Side-chain edits to a minibinder against a TfoX N-terminal domain

The site on this bacterial TfoX N-terminal domain-containing protein poses a mixed chemical problem. Arginine-rich strands and loops lie beside exposed aromatic and aliphatic side chains, so a binder has to accommodate both positive charge and nonpolar surface. All structures and binding effects described here are computed by a model, not measured.

Target sequence: MVGRSEAENFLRDFAHWHCGVRLGYLFGRSALFANRRVFARVVSGRLECRVKRRPHDSKFHWMELCTTGSASQLQAVSDLERSARLVVSRCGNENV

Starting binder sequence: RARRRLPRYLRRALRRLRRLLRRLRRRRDYEEAGEQPTRLEALLEEIEAGDAPSAEAFDRLADELADLPDDDYDFVWEGFEEANRAYRRFVREQ

The 94-residue minibinder meets the target through its third and fourth helices. Each round edits the incumbent, the best design so far, and edits carry forward only when the variant replaces it. Edited positions always belong to the binder.

Round 1 combines p.Phe58Asp and p.Asp70Ser. In helix 3, Phe58 rests on target Phe27, while Asp70 in helix 4 only grazes target Arg37, Lys52, Phe60 and Arg90. Predicted affinity falls sharply, and the model cannot place the variant reliably. Putting a carboxylate against an aromatic ring is a plausible cost, as is removing one near basic residues.

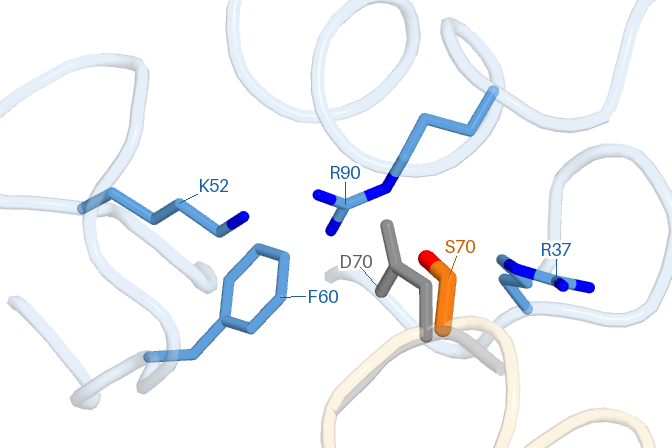
The p.Asp70Ser edit, overlaid on the incumbent's pose near target Arg37, Lys52, Phe60 and Arg90, with the old side chain gray, the new one orange and target residues blue. The close-ups each come from a single predicted structure, whose polar contacts are dashed; the description keeps to bonds found in a majority of the models.

Round 2 makes p.Asp59Asn, p.Asp63Leu, p.Tyr73Ala and p.Phe80Met. The helix 3 aspartates form salt bridges with target Arg29 and Arg41, respectively. In helix 4, Tyr73 contacts target Arg36 and Arg37, and Phe80 covers target Leu26 and Phe27. The predicted effect is strongly negative, with no dependable pose. Charge pairing and aromatic surface go together, so their costs cannot be separated.

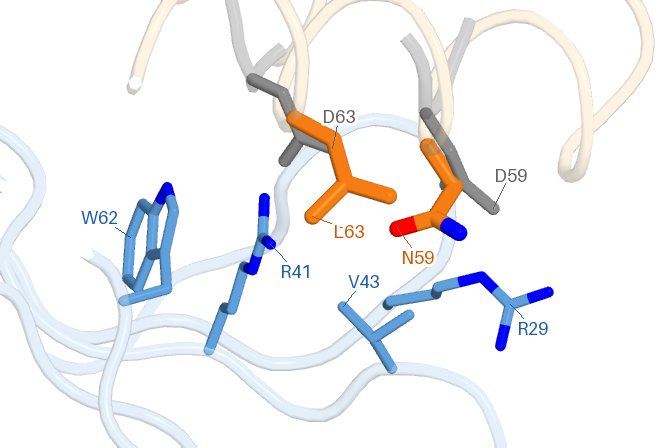
The p.Asp63Leu and p.Asp59Asn edits with target Arg29, Arg41 and Trp62.

Round 3 tests p.Ala62Asn and p.Ala66Gly in helix 3. Ala62 sits against target Leu26 and Phe27, and Ala66 touches target Trp62 while its backbone bonds to target Arg50. The variant scores below the incumbent. Asn62 hydrogen-bonds to the Leu26 backbone, but Asn62 and binder Leu65 both lose Phe27, and Gly66 loses Trp62. Reduced nonpolar contact and glycine's poor helix propensity are likely contributors.

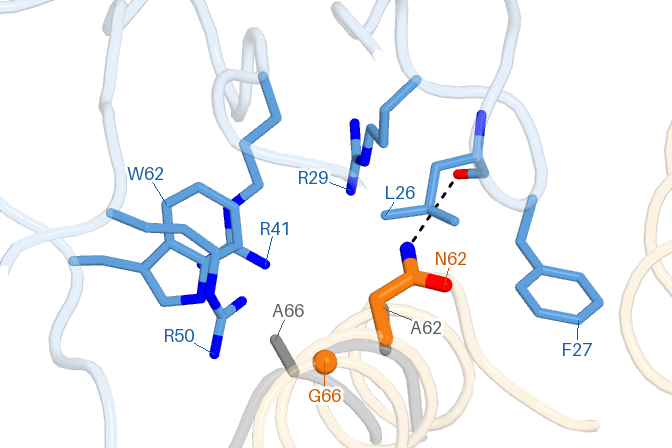
The p.Ala62Asn and p.Ala66Gly edits with target Leu26, Phe27, Arg50 and Trp62.

Round 4 introduces p.Pro69Gln and p.Asp71Glu. Pro69, in the loop between the helices, brushes target Ser58, and Asp71 in helix 4 has no stable partner. Predicted affinity rises, and this variant becomes the incumbent. Neither new side chain makes a firm contact, but the backbone of binder Leu68 now bonds to target Arg90, and binder Asp70 to the backbone of target Cys91. Removing proline may let the loop settle closer, although that edit is not isolated.

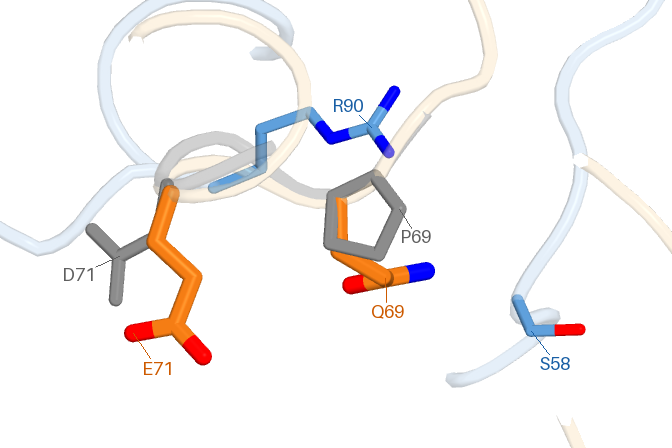
The p.Pro69Gln and p.Asp71Glu edits near target Ser58 and Arg90, with the old binder overlaid on the new pose.

Round 5 applies p.Asp59Glu, p.Leu65Ile, p.Asp67Thr and p.Tyr73Val. Their original target partners are Arg29 for Asp59, Phe27 for Leu65, Arg50 and Arg90 for Asp67, and Arg36 and Arg37 for Tyr73. By the model, the variant is much less likely to bind. The pose shifts, and although Ile65 retains Phe27, Glu59 hardly reaches Arg29, and Thr67 and Val73 disengage. Lost salt bridges and the missing ring probably both matter.

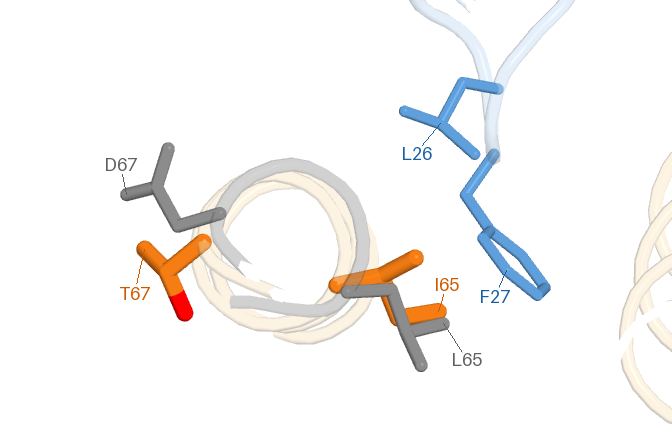
The p.Asp67Thr and p.Leu65Ile edits with target Leu26 and Phe27, the old binder overlaid on the new pose.

Round 6 brings together p.Leu61Ser, p.Asp70Glu, p.Tyr73Ala and p.Phe80Glu. Leu61 and Phe80 flank target Phe27, Asp70 now pairs with target Arg37 and Arg90, and Tyr73 lies along target Arg36 and Arg37. The design scores far below the incumbent and has no reliable placement. Polar replacements around Phe27 plausibly dismantle its hydrophobic pocket, while alanine cannot cover the arginines as a ring does.

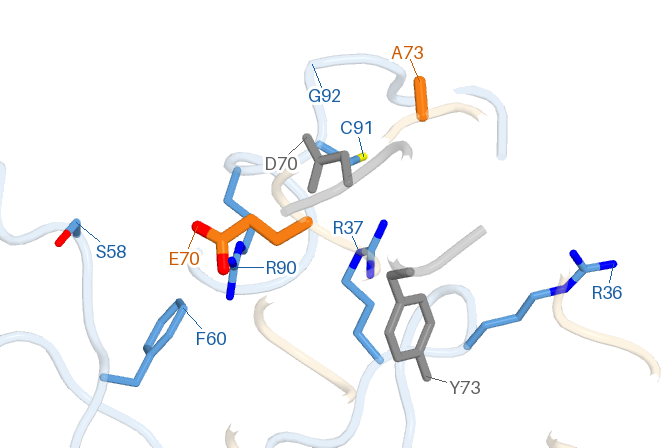
The p.Asp70Glu and p.Tyr73Ala edits, overlaid on the incumbent's pose near target Arg36, Arg37 and Arg90.

Round 7 comprises p.Asp63Glu, p.Leu65Val, p.Phe80His and p.Tyr87Ala. Asp63 pairs with target Arg41 and hydrogen-bonds to target Trp62. The other residues all touch target Phe27, with Tyr87 also reaching target Gly28. Predicted affinity falls steeply. Glu63 only skims its partners, suggesting that the longer acid fits poorly. Val65, His80 and Ala87 still meet Phe27, but offer less hydrophobic surface.

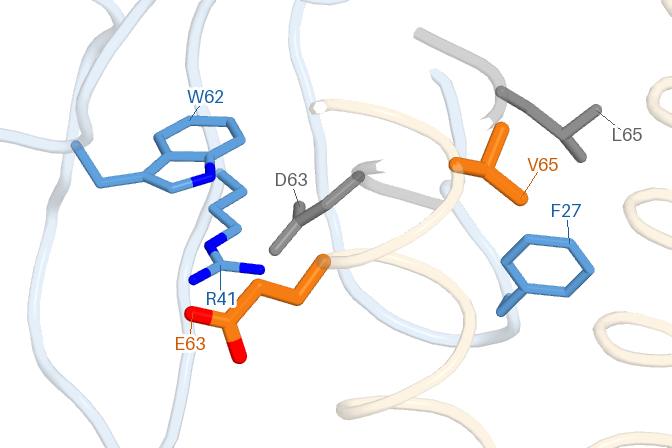
The p.Asp63Glu and p.Leu65Val edits with target Phe27, Arg41 and Trp62.

Round 8 pairs p.Tyr73Phe with p.Trp77Val in helix 4. Tyr73 hydrogen-bonds to the backbone of target Arg36 and leans on Arg36 and Arg37, while Trp77 also lies against Arg36. The predicted effect is large and negative, and no credible pose emerges. Losing the hydroxyl and the indole together may leave this patch undersupported in the present design.

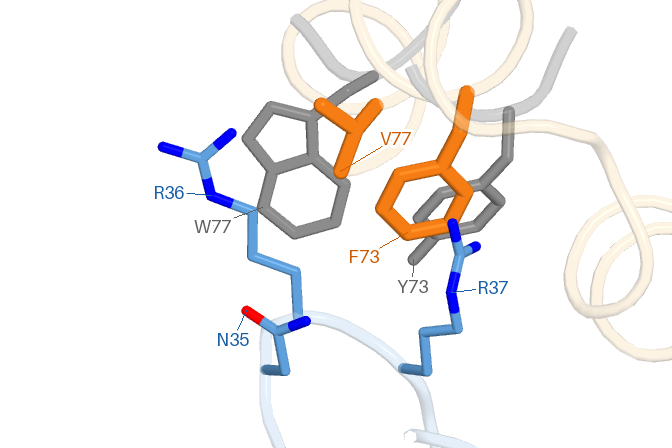
The p.Tyr73Phe and p.Trp77Val edits, overlaid on the incumbent's pose near target Asn35, Arg36 and Arg37.

Round 9 tests p.Phe58Leu, p.Asp59Leu, p.Ala62Val and p.Asp70Glu. Phe58 and Ala62 contact target Phe27, Asp59 pairs with target Arg29, and Asp70 with target Arg37 and Arg90. This variant scores below the incumbent. Leu58 and Val62 preserve their packing, but Leu59 merely rests on target Arg29 and Val43, and Glu70 on target Cys91. The vanished salt bridges are a likely cause.

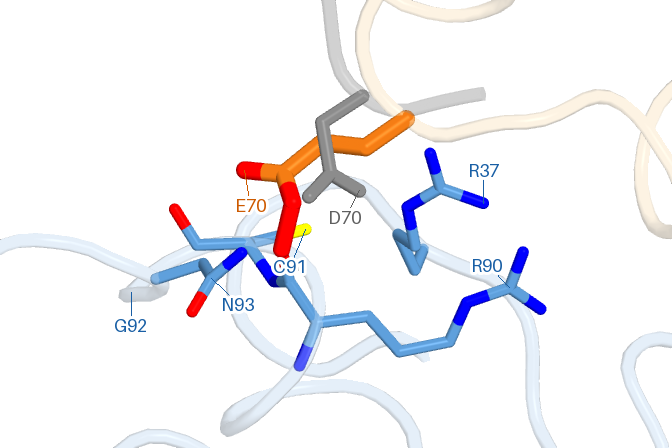
The p.Asp70Glu edit with target Arg37, Arg90 and Cys91.

Round 10 makes p.Phe80Tyr and p.Ala83Val. Both helix 4 residues touch target Phe27, and Phe80 also touches target Leu26. Predicted affinity falls. The new side chains keep the same partners, while binder Leu68 loses its backbone bond to target Arg90. The local contacts do not explain the decline.

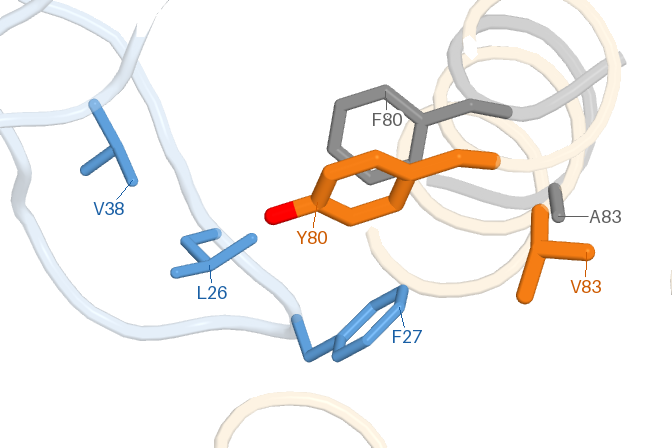
The p.Phe80Tyr and p.Ala83Val edits with target Leu26, Phe27 and Val38.

Round 11 combines p.Asp67Leu, p.Tyr73Pro, p.Trp77Leu and p.Asn84Gln. Asp67 pairs with target Arg50, Tyr73 and Trp77 contact target Arg36, and Asn84 bonds to the backbone of target Tyr25 and Phe27. The model finds binding far less likely. In a shifted pose, Leu77 reaches target Leu26, Phe33 and Val38, and Gln84 adds a bond to the Leu26 backbone. These gains apparently cannot offset a disengaged Leu67 and a proline that may distort helix 4.

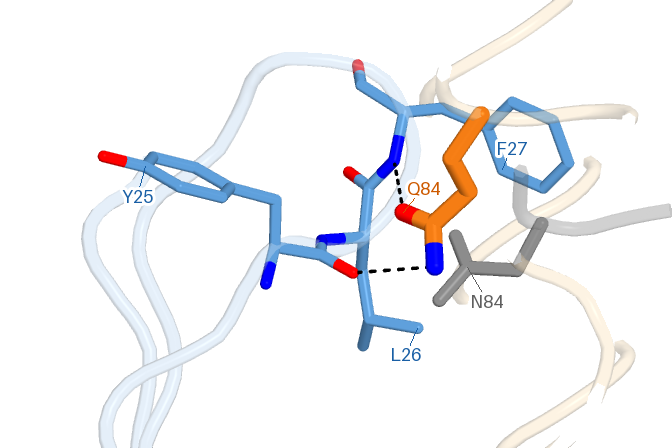
The p.Asn84Gln edit with target Tyr25, Leu26 and Phe27.

Round 12 introduces p.Asp59Met and p.Ala62Gln, replacing the acid paired with target Arg29 and the methyl group against target Leu26 and Phe27. Predicted affinity drops greatly, and the placement becomes uncertain. Methionine cannot form the salt bridge, and glutamine may be too long and polar for the alanine's niche.

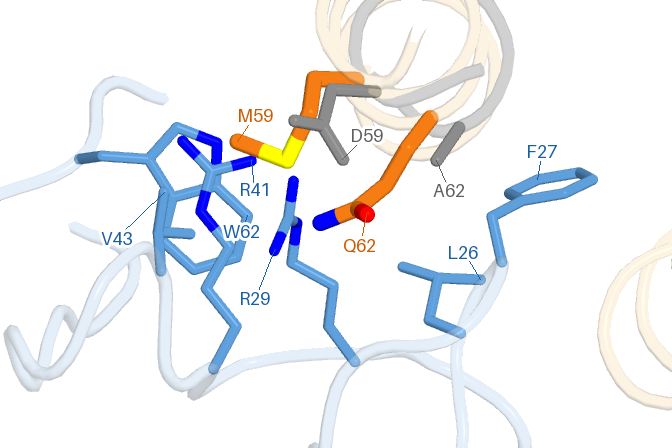
The p.Ala62Gln and p.Asp59Met edits with target Leu26, Phe27 and Arg29.

Round 13 applies p.Asp63Glu and p.Leu65Met. Asp63 engages target Arg41 and Trp62, and Leu65 touches target Phe27. The predicted effect is negative. Glu63 rests on Trp62 without a salt bridge or hydrogen bond, and Met65 has no lasting contact. As in round 7, keeping the charge at position 63 seems insufficient without aspartate's geometry.

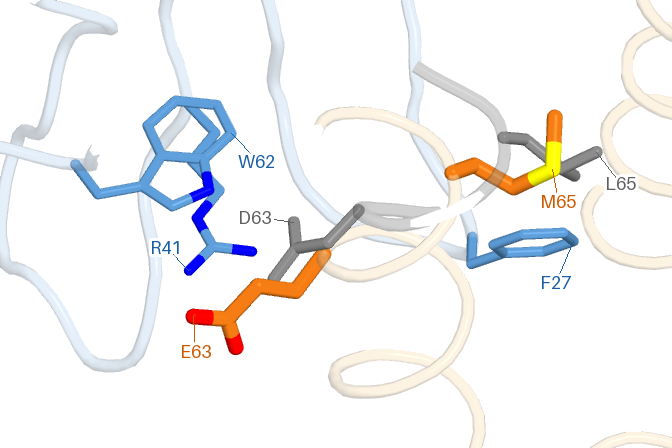
The p.Asp63Glu and p.Leu65Met edits with target Phe27, Arg41 and Trp62.

Round 14 pairs p.Ala66Gln with p.Tyr73Phe. The Ala66 backbone bonds to target Arg50, and Tyr73 packs against target Arg36 and Arg37 while bonding to the Arg36 backbone. The variant scores above the incumbent and replaces it. Gln66 lies against target Val38 and hydrogen-bonds to its backbone, while the backbones of Gln66 and binder Leu68 bond to Arg37. Phe73 keeps the ring contacts. The new hydrogen bonds probably outweigh the lost ones and the loss of binder Asp74's salt bridge to Arg37.

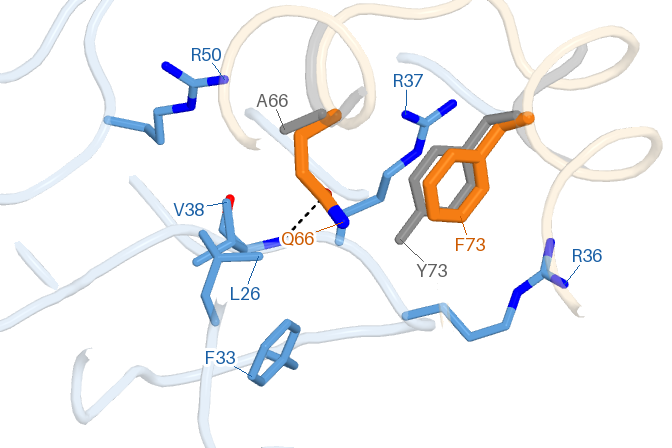
The p.Ala66Gln and p.Tyr73Phe edits with target Arg36, Arg37, Val38 and Arg50.

Round 15 tests p.Phe73Tyr and p.Trp77Asn. Both original rings rest on target Arg36, and Phe73 also on target Arg37. Predicted affinity falls sharply, with no trustworthy pose. Since earlier incumbents carry Tyr73, suspicion falls on polar Asn77, which may cover the arginine's aliphatic stem poorly, but the edits are not separated.

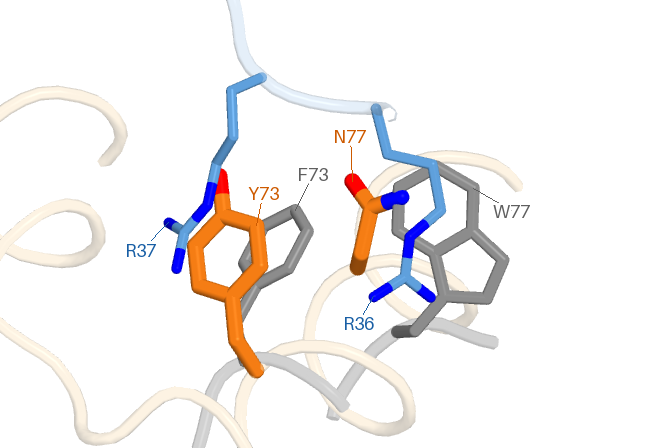
The p.Phe73Tyr and p.Trp77Asn edits, overlaid on the incumbent's pose near target Arg36 and Arg37.

Round 16 makes p.Phe58Val and p.Ala83Met, on opposite helices but both against target Phe27. Predicted affinity is essentially unchanged, and the incumbent stays. Both replacements still touch Phe27, suggesting that these positions tolerate some variation in nonpolar size.

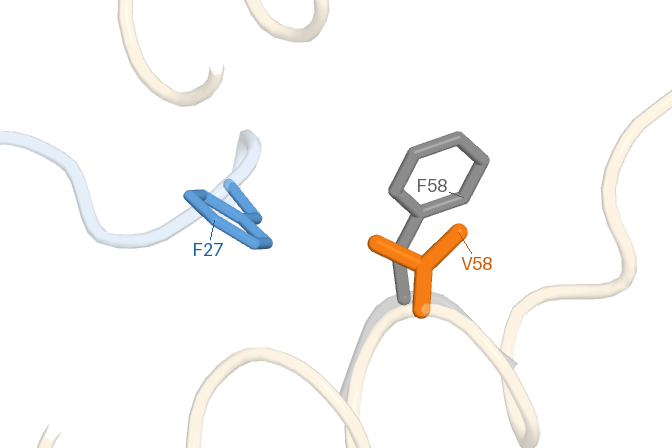
The p.Phe58Val edit with target Phe27.

Round 17 comprises p.Glu35Pro, p.Ala55Glu, p.Trp77Val and p.Arg88Asn. Glu35 is a loop residue with no steady target partner, and Ala55 in helix 3 just reaches target Arg29. Trp77 lies on target Arg36, and Arg88 in helix 4 packs against and bonds to target Tyr25. The predicted effect is positive, and all these edits carry forward. Glu55 forms a salt bridge with Arg29, Asn88 bonds to the backbone of target Tyr25 and Gly28, and Pro35 remains unengaged. Val77 keeps Arg36, which now pairs with binder Glu81 instead of Asp74. Better polar pairing is a likely explanation, though no edit is isolated. Phe73 and Val77, unfavorable together in round 8, are accommodated here, so their effect appears to depend on context.

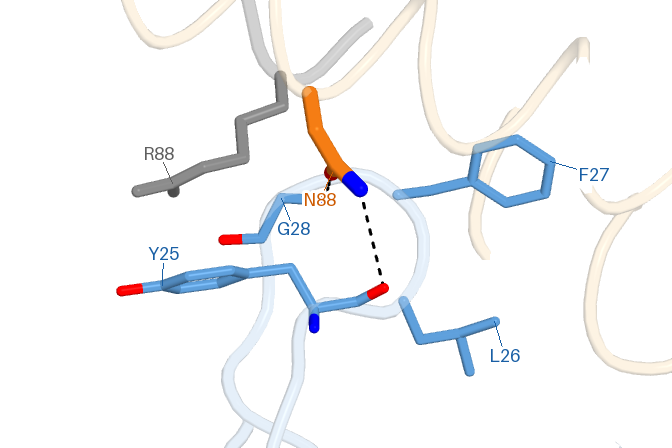
The p.Arg88Asn edit with target Tyr25, Phe27 and Gly28.

Round 18 introduces p.Ala62Met, p.Gln66Tyr, p.Asp74Tyr and p.Tyr87Trp. Ala62 and Tyr87 touch target Phe27, Gln66 engages target Arg37 and Val38, and Asp74 has no persistent contact. The variant scores far below the incumbent. Met62 reaches target Val38, Arg41 and Trp62, Tyr74 bonds to target Asn35 and Arg37, and Trp87 to the Phe27 backbone. However, Tyr66 lacks glutamine's hydrogen bonds, and binder positions 61 and 62 lose Phe27. The added bulk probably disturbs the existing fit.

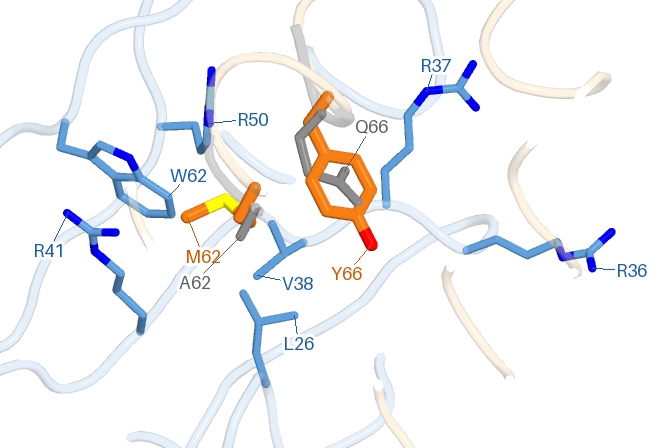
The p.Gln66Tyr and p.Ala62Met edits with target Leu26, Arg37, Val38, Arg41 and Trp62.

Round 19 combines p.Asp70Thr and p.Ala83Glu. Asp70 pairs with target Arg37, and Ala83 lies at the edge of target Phe27. The predicted effect is strongly negative, and the model finds no convincing pose. Removing a salt bridge and placing charge beside the aromatic patch could each contribute.

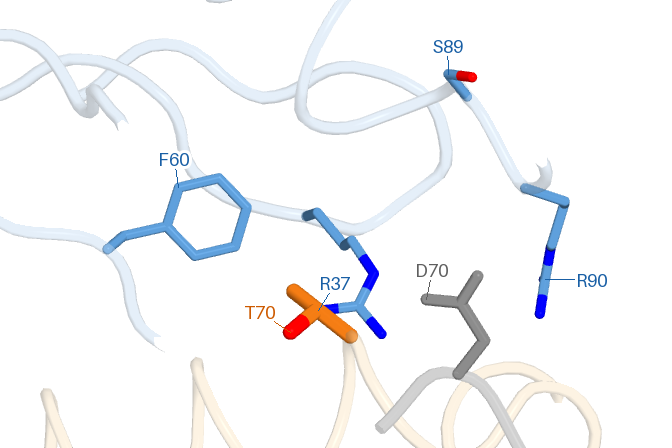
The p.Asp70Thr edit, overlaid on the incumbent's pose near target Arg37, Phe60 and Arg90.

The best design is the round 17 variant, which scores far above the start and has a confidently predicted interface. It carries p.Glu35Pro, p.Ala55Glu, p.Ala66Gln, p.Pro69Gln, p.Asp71Glu, p.Tyr73Phe, p.Trp77Val and p.Arg88Asn.

Final binder sequence: RARRRLPRYLRRALRRLRRLLRRLRRRRDYEEAGPQPTRLEALLEEIEAGDAPSEEAFDRLADELQDLQDEDFDFVVEGFEEANRAYNRFVREQ

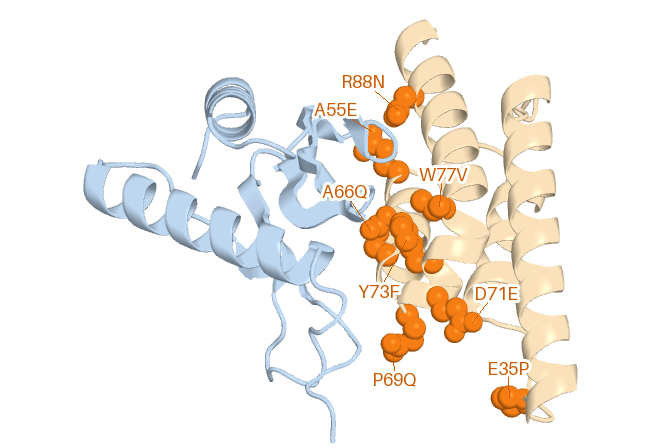
The final complex, with the target pale blue, the binder pale orange and side chains that differ from the start as orange spheres.

The predictions favor a nonpolar pocket around target Leu26 and Phe27, built from binder Phe58, Leu61, Ala62, Phe80 and Tyr87, with position 62 kept small. Around it they favor acids matched to the target's arginines: Glu55 and Asp59 for Arg29, Asp63 for Arg41, Asp67 for Arg50, Asp70 for Arg37 and Glu81 for Arg36. Binder amides suit the exposed target backbone, with Gln66 at Val38, and Asn84 and Asn88 along Tyr25 to Gly28. Target Arg36 and Arg37 are best covered by a ring at binder position 73, supported by a nonpolar residue at 77.

Although the edits always come in groups, the predictions consistently disfavor variants that neutralize or lengthen the paired aspartates, put acids beside target Phe27, remove the ring at position 73 or enlarge Ala62.